The target is a secreted protein from Streptomycetaceae.

Target sequence: MKLRSTLGACLGALTLVLSMTGSAQAAEGYFHYKYVDGWGQEQVVTLHDPQSGHCINLYAVGDDDGVPGYGPHNQTDTPVTVYLGANCEGASWRLKANGNPAKDTLELRSVRFGDPVG

Starting minibinder sequence: SENLSPSEQSNEFLARMREVLEARGIRGKELIRQLVRRLRRFRDLREEGMSFEKAFERVRAEVLAQ

Predicted complex (target, then binder):
């Protein structure tokens, strides 16, 4: 009786999988935030399919020299971390995918979709 | 202070003015409205040549007089 070995077929695919899993993806859906413009009017901004894995400075409020935005609403399929500072810095809060609107006491300047611990 | 960049001065103004407004119980959307209004007022005073500290105290006095 001869024994047969079938080992040795697993090596090449792992490298490609790691490369593909490193690619950025979009959070599918809509993310909303509010701000007050220079005339005192509340404005709602909507991001459609925002990129995940990257810090997004919210264009209306993303500078530290302006008043922050507020009341974010994550209607995407991806959890989001909201940051009081620009560049995903400062006090932060986690919002689940497809959650309810946050309270207007939650302020933000930047967001990052996906896993906050890399 | 006067040695800060305009951006840094706005940031310092907002931090100090937030404390004033919060001490009066102003929170949420109304806090945001007040910060937008007061920052605009502060910048106008600065453009008119008022120093940082004088402009801040003027806006603070306007808040407290309400």

All structures and outcomes here are a model's predictions, plausible but untested by experiment.

Q: Binder N11 grazes target D64. What does N11->Q do?

A: The variant ranks higher and becomes the incumbent, the design to beat. Q11 packs against D64, probably because its extra methylene extends a similar polar group across the gap.

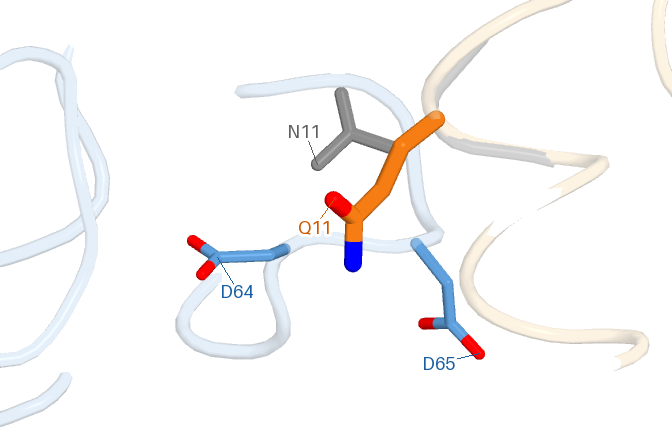
N11->Q near target D64 and D65, with the old side chain gray, the new one orange and target residues blue. In every panel, a dashed line is a polar contact in that particular model; the discussion ignores those that don't recur across predictions.

Q: What follows from R18->Q + L39->Y + R43->H? Binder R18 forms a salt bridge with target E107, L39 brushes target D65 and V67, and R43 hydrogen-bonds to D65's backbone.

A: Predicted affinity is far lower, and no reliable pose emerges. Losing the salt bridge may contribute, but the replacements cannot be separated.

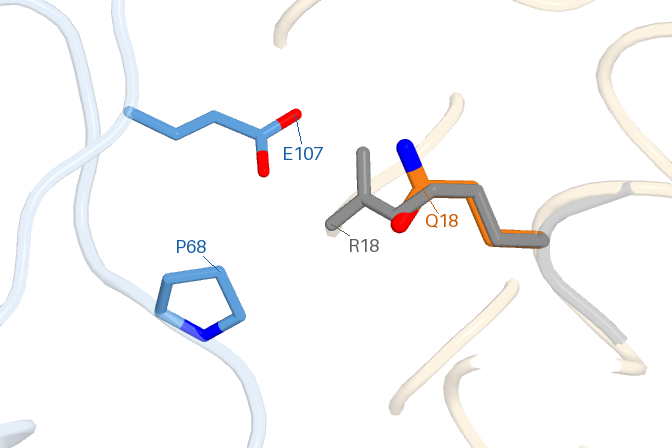
R18->Q near target P68 and E107, overlaid on the incumbent's pose.

Q: How does S10->H + R18->Y + L39->R fare? Binder S10 rests on target D65, R18 pairs with target E107, and L39 skims target D65 and V67.

A: It ranks far lower, with its placement uncertain. Tyrosine cannot supply the charge facing E107, and the other larger side chains may crowd the D65 loop.

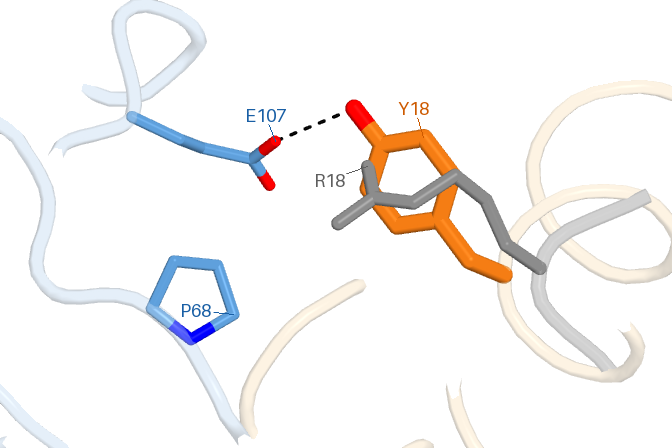
R18->Y near target P68 and E107.

Q: Binder L14 lies against target G66 and V67, R27 has no stable contact, and R33 grazes target V36 and G40. What about L14->F + R27->H + R33->V?

A: The combination is computed to be strongly unfavorable. F14 shifts to target P68, H27 brushes target T105, V33 packs on target V36, and binder S7 leaves target D65. The ring at 14 may be too bulky for this loop.

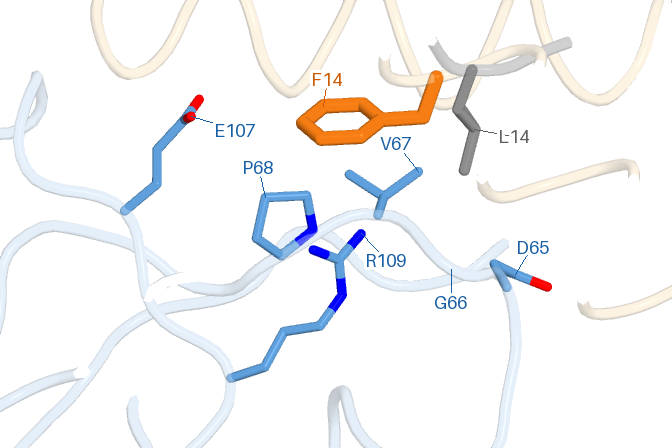
L14->F near target G66, V67 and P68.

Q: What is the effect of Q11->L + L31->Q + L35->M? Binder Q11 contacts target D64, L31 skims target E107, and L35 sits on target V67.

A: It is expected to reduce affinity sharply, and the model cannot settle on a pose. Leucine offers D64 no polar partner, while the other replacements may disturb hydrophobic packing.

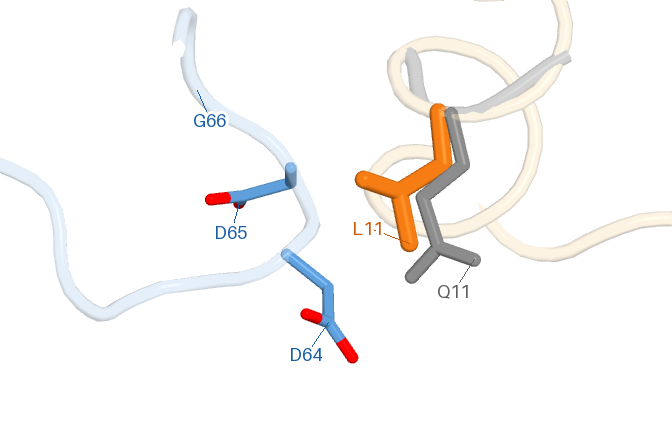
Q11->L near target D64, D65 and G66, overlaid on the incumbent's pose.

Q: Binder I32 nestles among target V36, V67, Y70 and E107. L31 lightly touches E107, and R33 target V36 and G40. How does L31->I + I32->M + R33->G compare?

A: It ranks far lower. M32 keeps Y70 and E107 but trades the target valines for P68, I31 loses contact, and G33 only grazes target V36. Binder S7 and L14 lose contacts while S10 and L39 gain some. Glycine may also loosen the second helix.

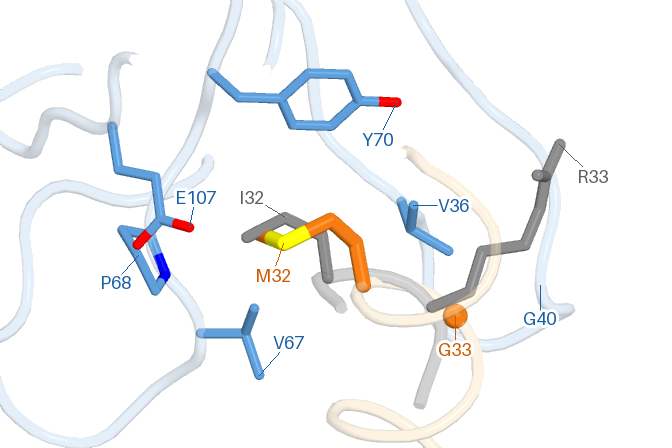
I32->M and R33->G near target V36, V67, P68 and Y70.

Q: What does R33->Y do, given binder R33's glancing contact with target V36 and G40?

A: The ranking is about the same, so the incumbent stays. Y33 packs on target V36, and binder S7 hydrogen-bonds to target D65. Binder K29 gains a salt bridge with target D104 but nears the like-charged target K34, so gains and costs may cancel.

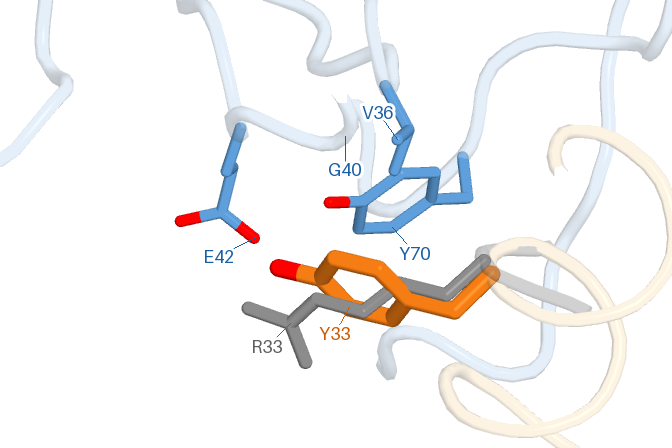
R33->Y near target V36, G40, E42 and Y70.

Q: Binder L31 brushes target E107, R33 brushes target V36 and G40, and R43 bonds to target D65's backbone. What happens with L31->A + R33->P + R43->E?

A: This is predicted to impair binding severely, leaving no dependable pose. Proline could break the helix, and glutamate brings negative charge toward an acidic loop.

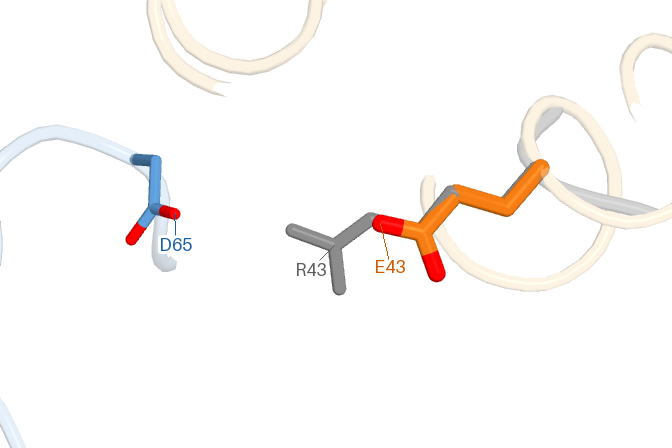
R43->E near target D65, overlaid on the incumbent's pose.

Q: What does I32->M do alone, where binder I32 touches target V36, V67, Y70 and E107?

A: Predicted affinity is lower. M32 retains all but target V36, and binder S7 slips off target D65. In this setting, branched isoleucine seems to fill the patch better.

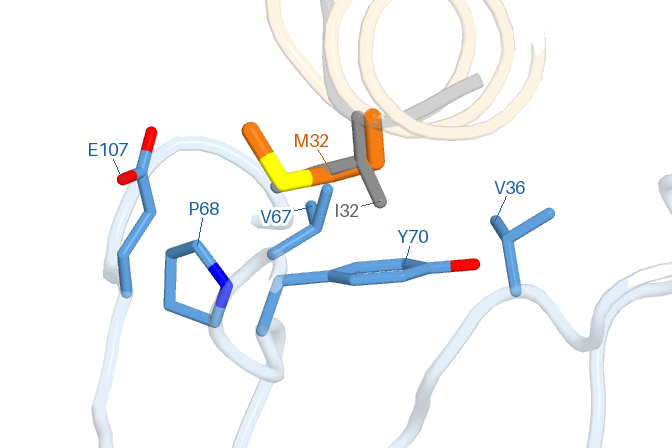
I32->M near target V36, V67, P68, Y70 and E107.

Q: Binder R18 pairs with target E107, G28 skims target D104 and T105, and R33 skims target V36 and G40. How does R18->N + G28->D + R33->D do?

A: It ranks far lower and cannot be placed reliably. Swapping positive charges out and negative ones in probably suits this acidic surface poorly.

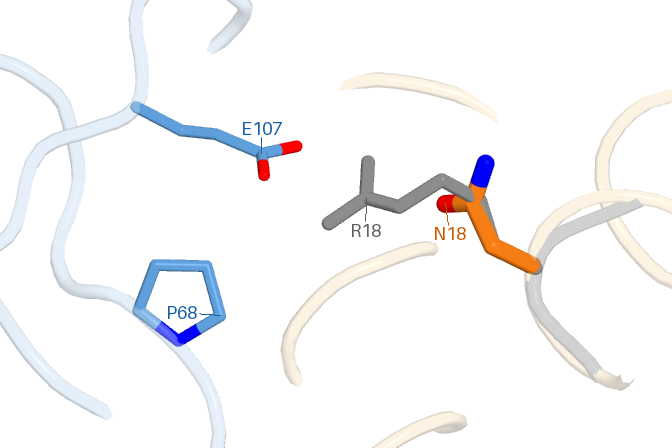
R18->N near target P68 and E107, overlaid on the incumbent's pose.

Q: What comes of S7->G + R27->Q + L39->V? Binder S7 rests on target D65, R27 lacks a lasting partner, and L39 grazes target D65 and V67.

A: The set is computed to be highly unfavorable, with no clear pose. These modest contacts hardly explain it, though glycine and valine may weaken their helices.

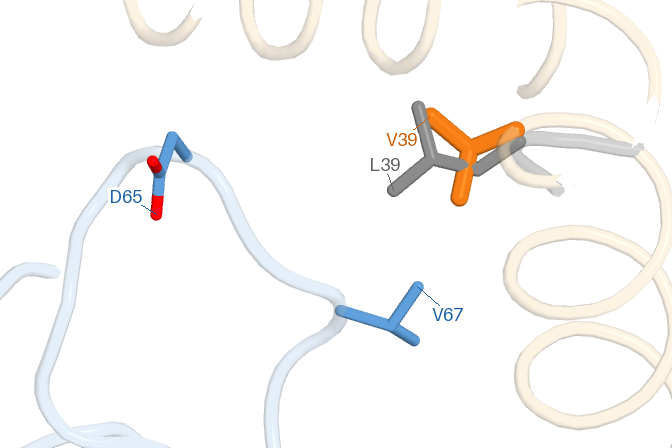
L39->V near target D65 and V67, overlaid on the incumbent's pose.

Q: Binder Q11 meets target D64, L14 target G66 and V67, and R18 target E107. What does Q11->N + L14->P + R18->I do?

A: Predicted affinity is much lower, and the pose is unresolved. The variant undoes the earlier gain, removes a salt bridge and puts proline in the first helix; each could contribute.

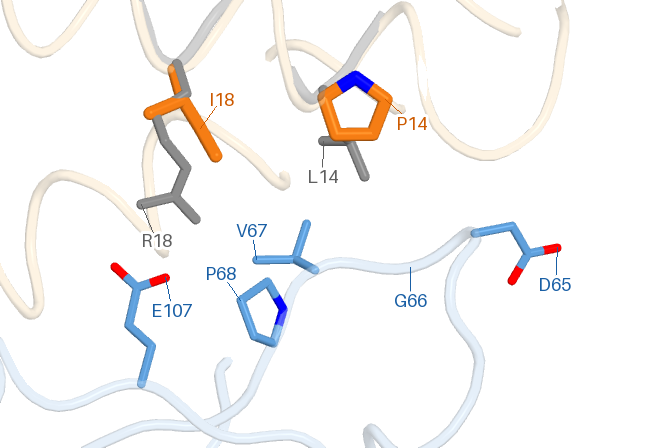
L14->P and R18->I near target G66, V67 and E107, overlaid on the incumbent's pose.

Q: How does L14->Y fare, replacing the binder leucine that lies on target G66 and V67?

A: It ranks far lower. Y14 packs on target V67 and P68 and hydrogen-bonds to target E107, while binder S7, L39 and R43 gain loop contacts. However, binder I32 loses V67 and E107. The ring apparently displaces valuable packing, consistent with the F14 variant.

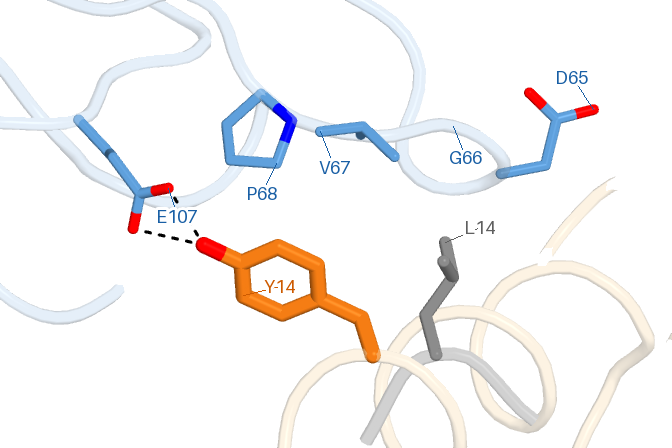
L14->Y near target G66, V67, P68 and E107.

Q: Binder S10 touches target D65, K29 pairs with target E42 and lies on target Y70, and R33 brushes target V36 and G40. What about S10->R + K29->M + R33->S?

A: A large drop in affinity is expected, and no trustworthy pose is found. Methionine cannot keep the E42 salt bridge, and arginine may be too large at 10.

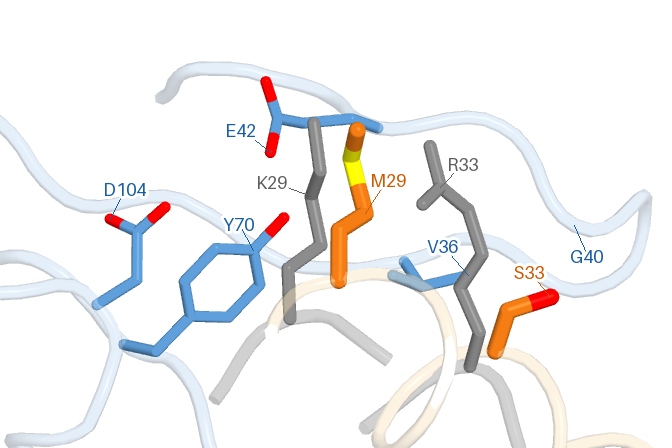
K29->M and R33->S near target V36, E42 and Y70, overlaid on the incumbent's pose.

Q: What results from Q11->R + I32->M + R43->K? Binder Q11 contacts target D64, I32 contacts target V36, V67, Y70 and E107, and R43 bonds to target D65's backbone.

A: This is predicted to improve binding, and all three replacements enter the new incumbent. R11 packs on D64 and forms a salt bridge with it. M32 exchanges target V36 for P68, K43 makes no stable contact, and binder S7 hydrogen-bonds to D65. Since M32 alone ranked lower, the salt bridge is a plausible driver, but no variant isolates it.

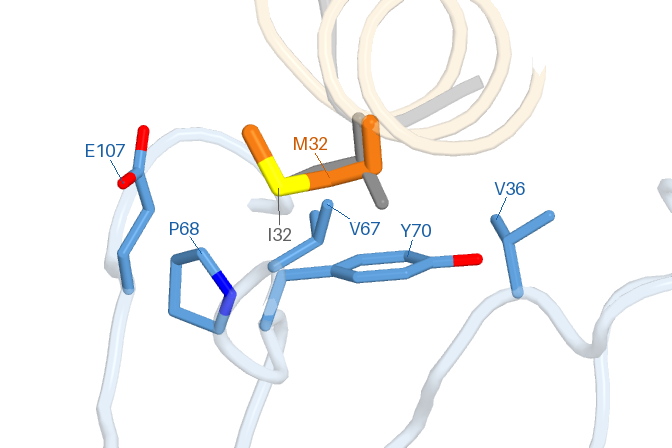
I32->M near target V36, V67, P68, Y70 and E107.

Q: Binder L31 only grazes target E107. What does L31->I do?

A: The variant ranks lower. I31 loses that contact and binder M32 leaves target V67. Binder L14 moves from target G66 to V67, and the hydrogen bond to target D65 passes from binder S7 to S10. Branching near the backbone may shift how the helices sit.

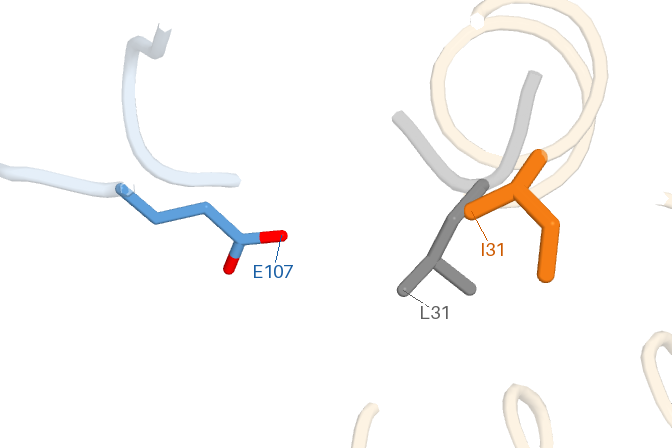
L31->I near target E107.

Q: What is the effect of G28->K, in the binder loop skimming target D104 and T105?

A: It is computed to be very unfavorable. K28 finds no steady partner despite the nearby acid. Binder L14 gains target V67, but M32 loses it, K29 leaves target Y70, and S7's hydrogen bond disappears. The turn probably needs glycine's flexibility.

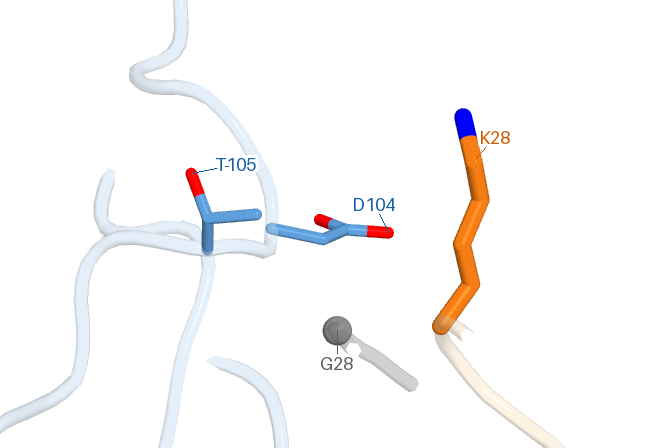
G28->K near target D104 and T105.

Q: Binder L14 rests on target G66, R18 pairs with target E107, and binder V36 packs on target V36 and V67. How does L14->R + R18->P + V36->I compare?

A: It ranks far lower, without a credible pose. Proline removes the salt bridge and likely bends the helix, while the larger residues may crowd the target loop.

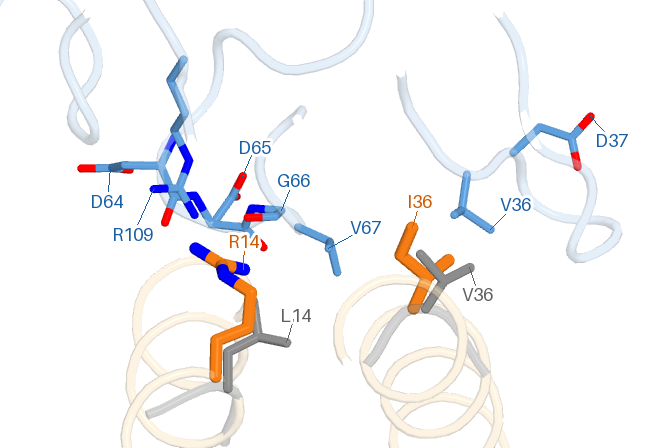
V36->I and L14->R near target V36, G66 and V67, overlaid on the incumbent's pose.

Q: Binder R33 now packs on target V36. What does R33->I do?

A: Predicted affinity is essentially unchanged, and the incumbent stays. I33 keeps that contact, suggesting, as Y33 did, that charge is dispensable here.

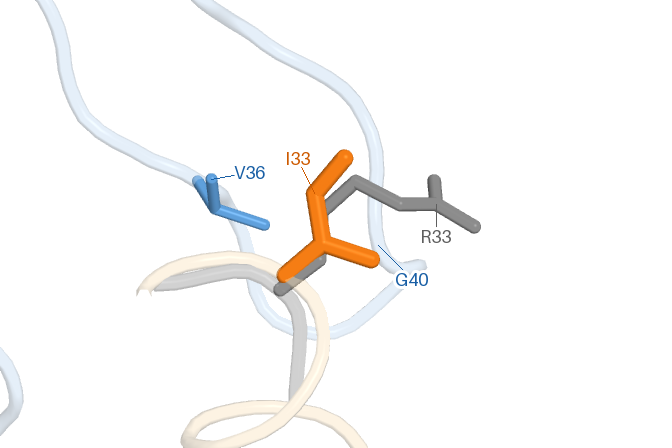
R33->I near target V36 and G40.

The best design overall carries N11->R + I32->M + R43->K. It ranks far higher than the start, and its interface is modelled with confidence.

Final sequence: SENLSPSEQSREFLARMREVLEARGIRGKELMRQLVRRLRRFKDLREEGMSFEKAFERVRAEVLAQ

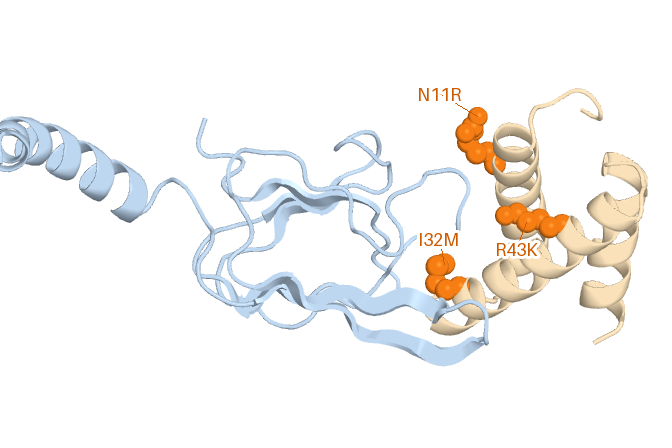
The final complex, with the target pale blue, the binder pale orange and side chains that differ from the start as orange spheres.

The predictions favor a hydrophobic center bordered by positive charges. Binder L35, V36 and M32 cover target V67, with binder V36 also meeting target V36, and M32 reaching target P68, Y70 and E107. Methionine at 32 is favored only alongside R11 and K43. Around this center, binder R11, R18 and K29 pair with target D64, E107 and E42, respectively. Small polar S7 and S10 sit against target D65, and binder L14 fits against target G66.

In the binder, the predictions also favor keeping G28 and L31, while position 33 accepts arginine, tyrosine or isoleucine. They argue against aromatic rings at 14 and, on evidence from combined replacements only, against helix prolines, added acids and loss of the charge at 18 or 29.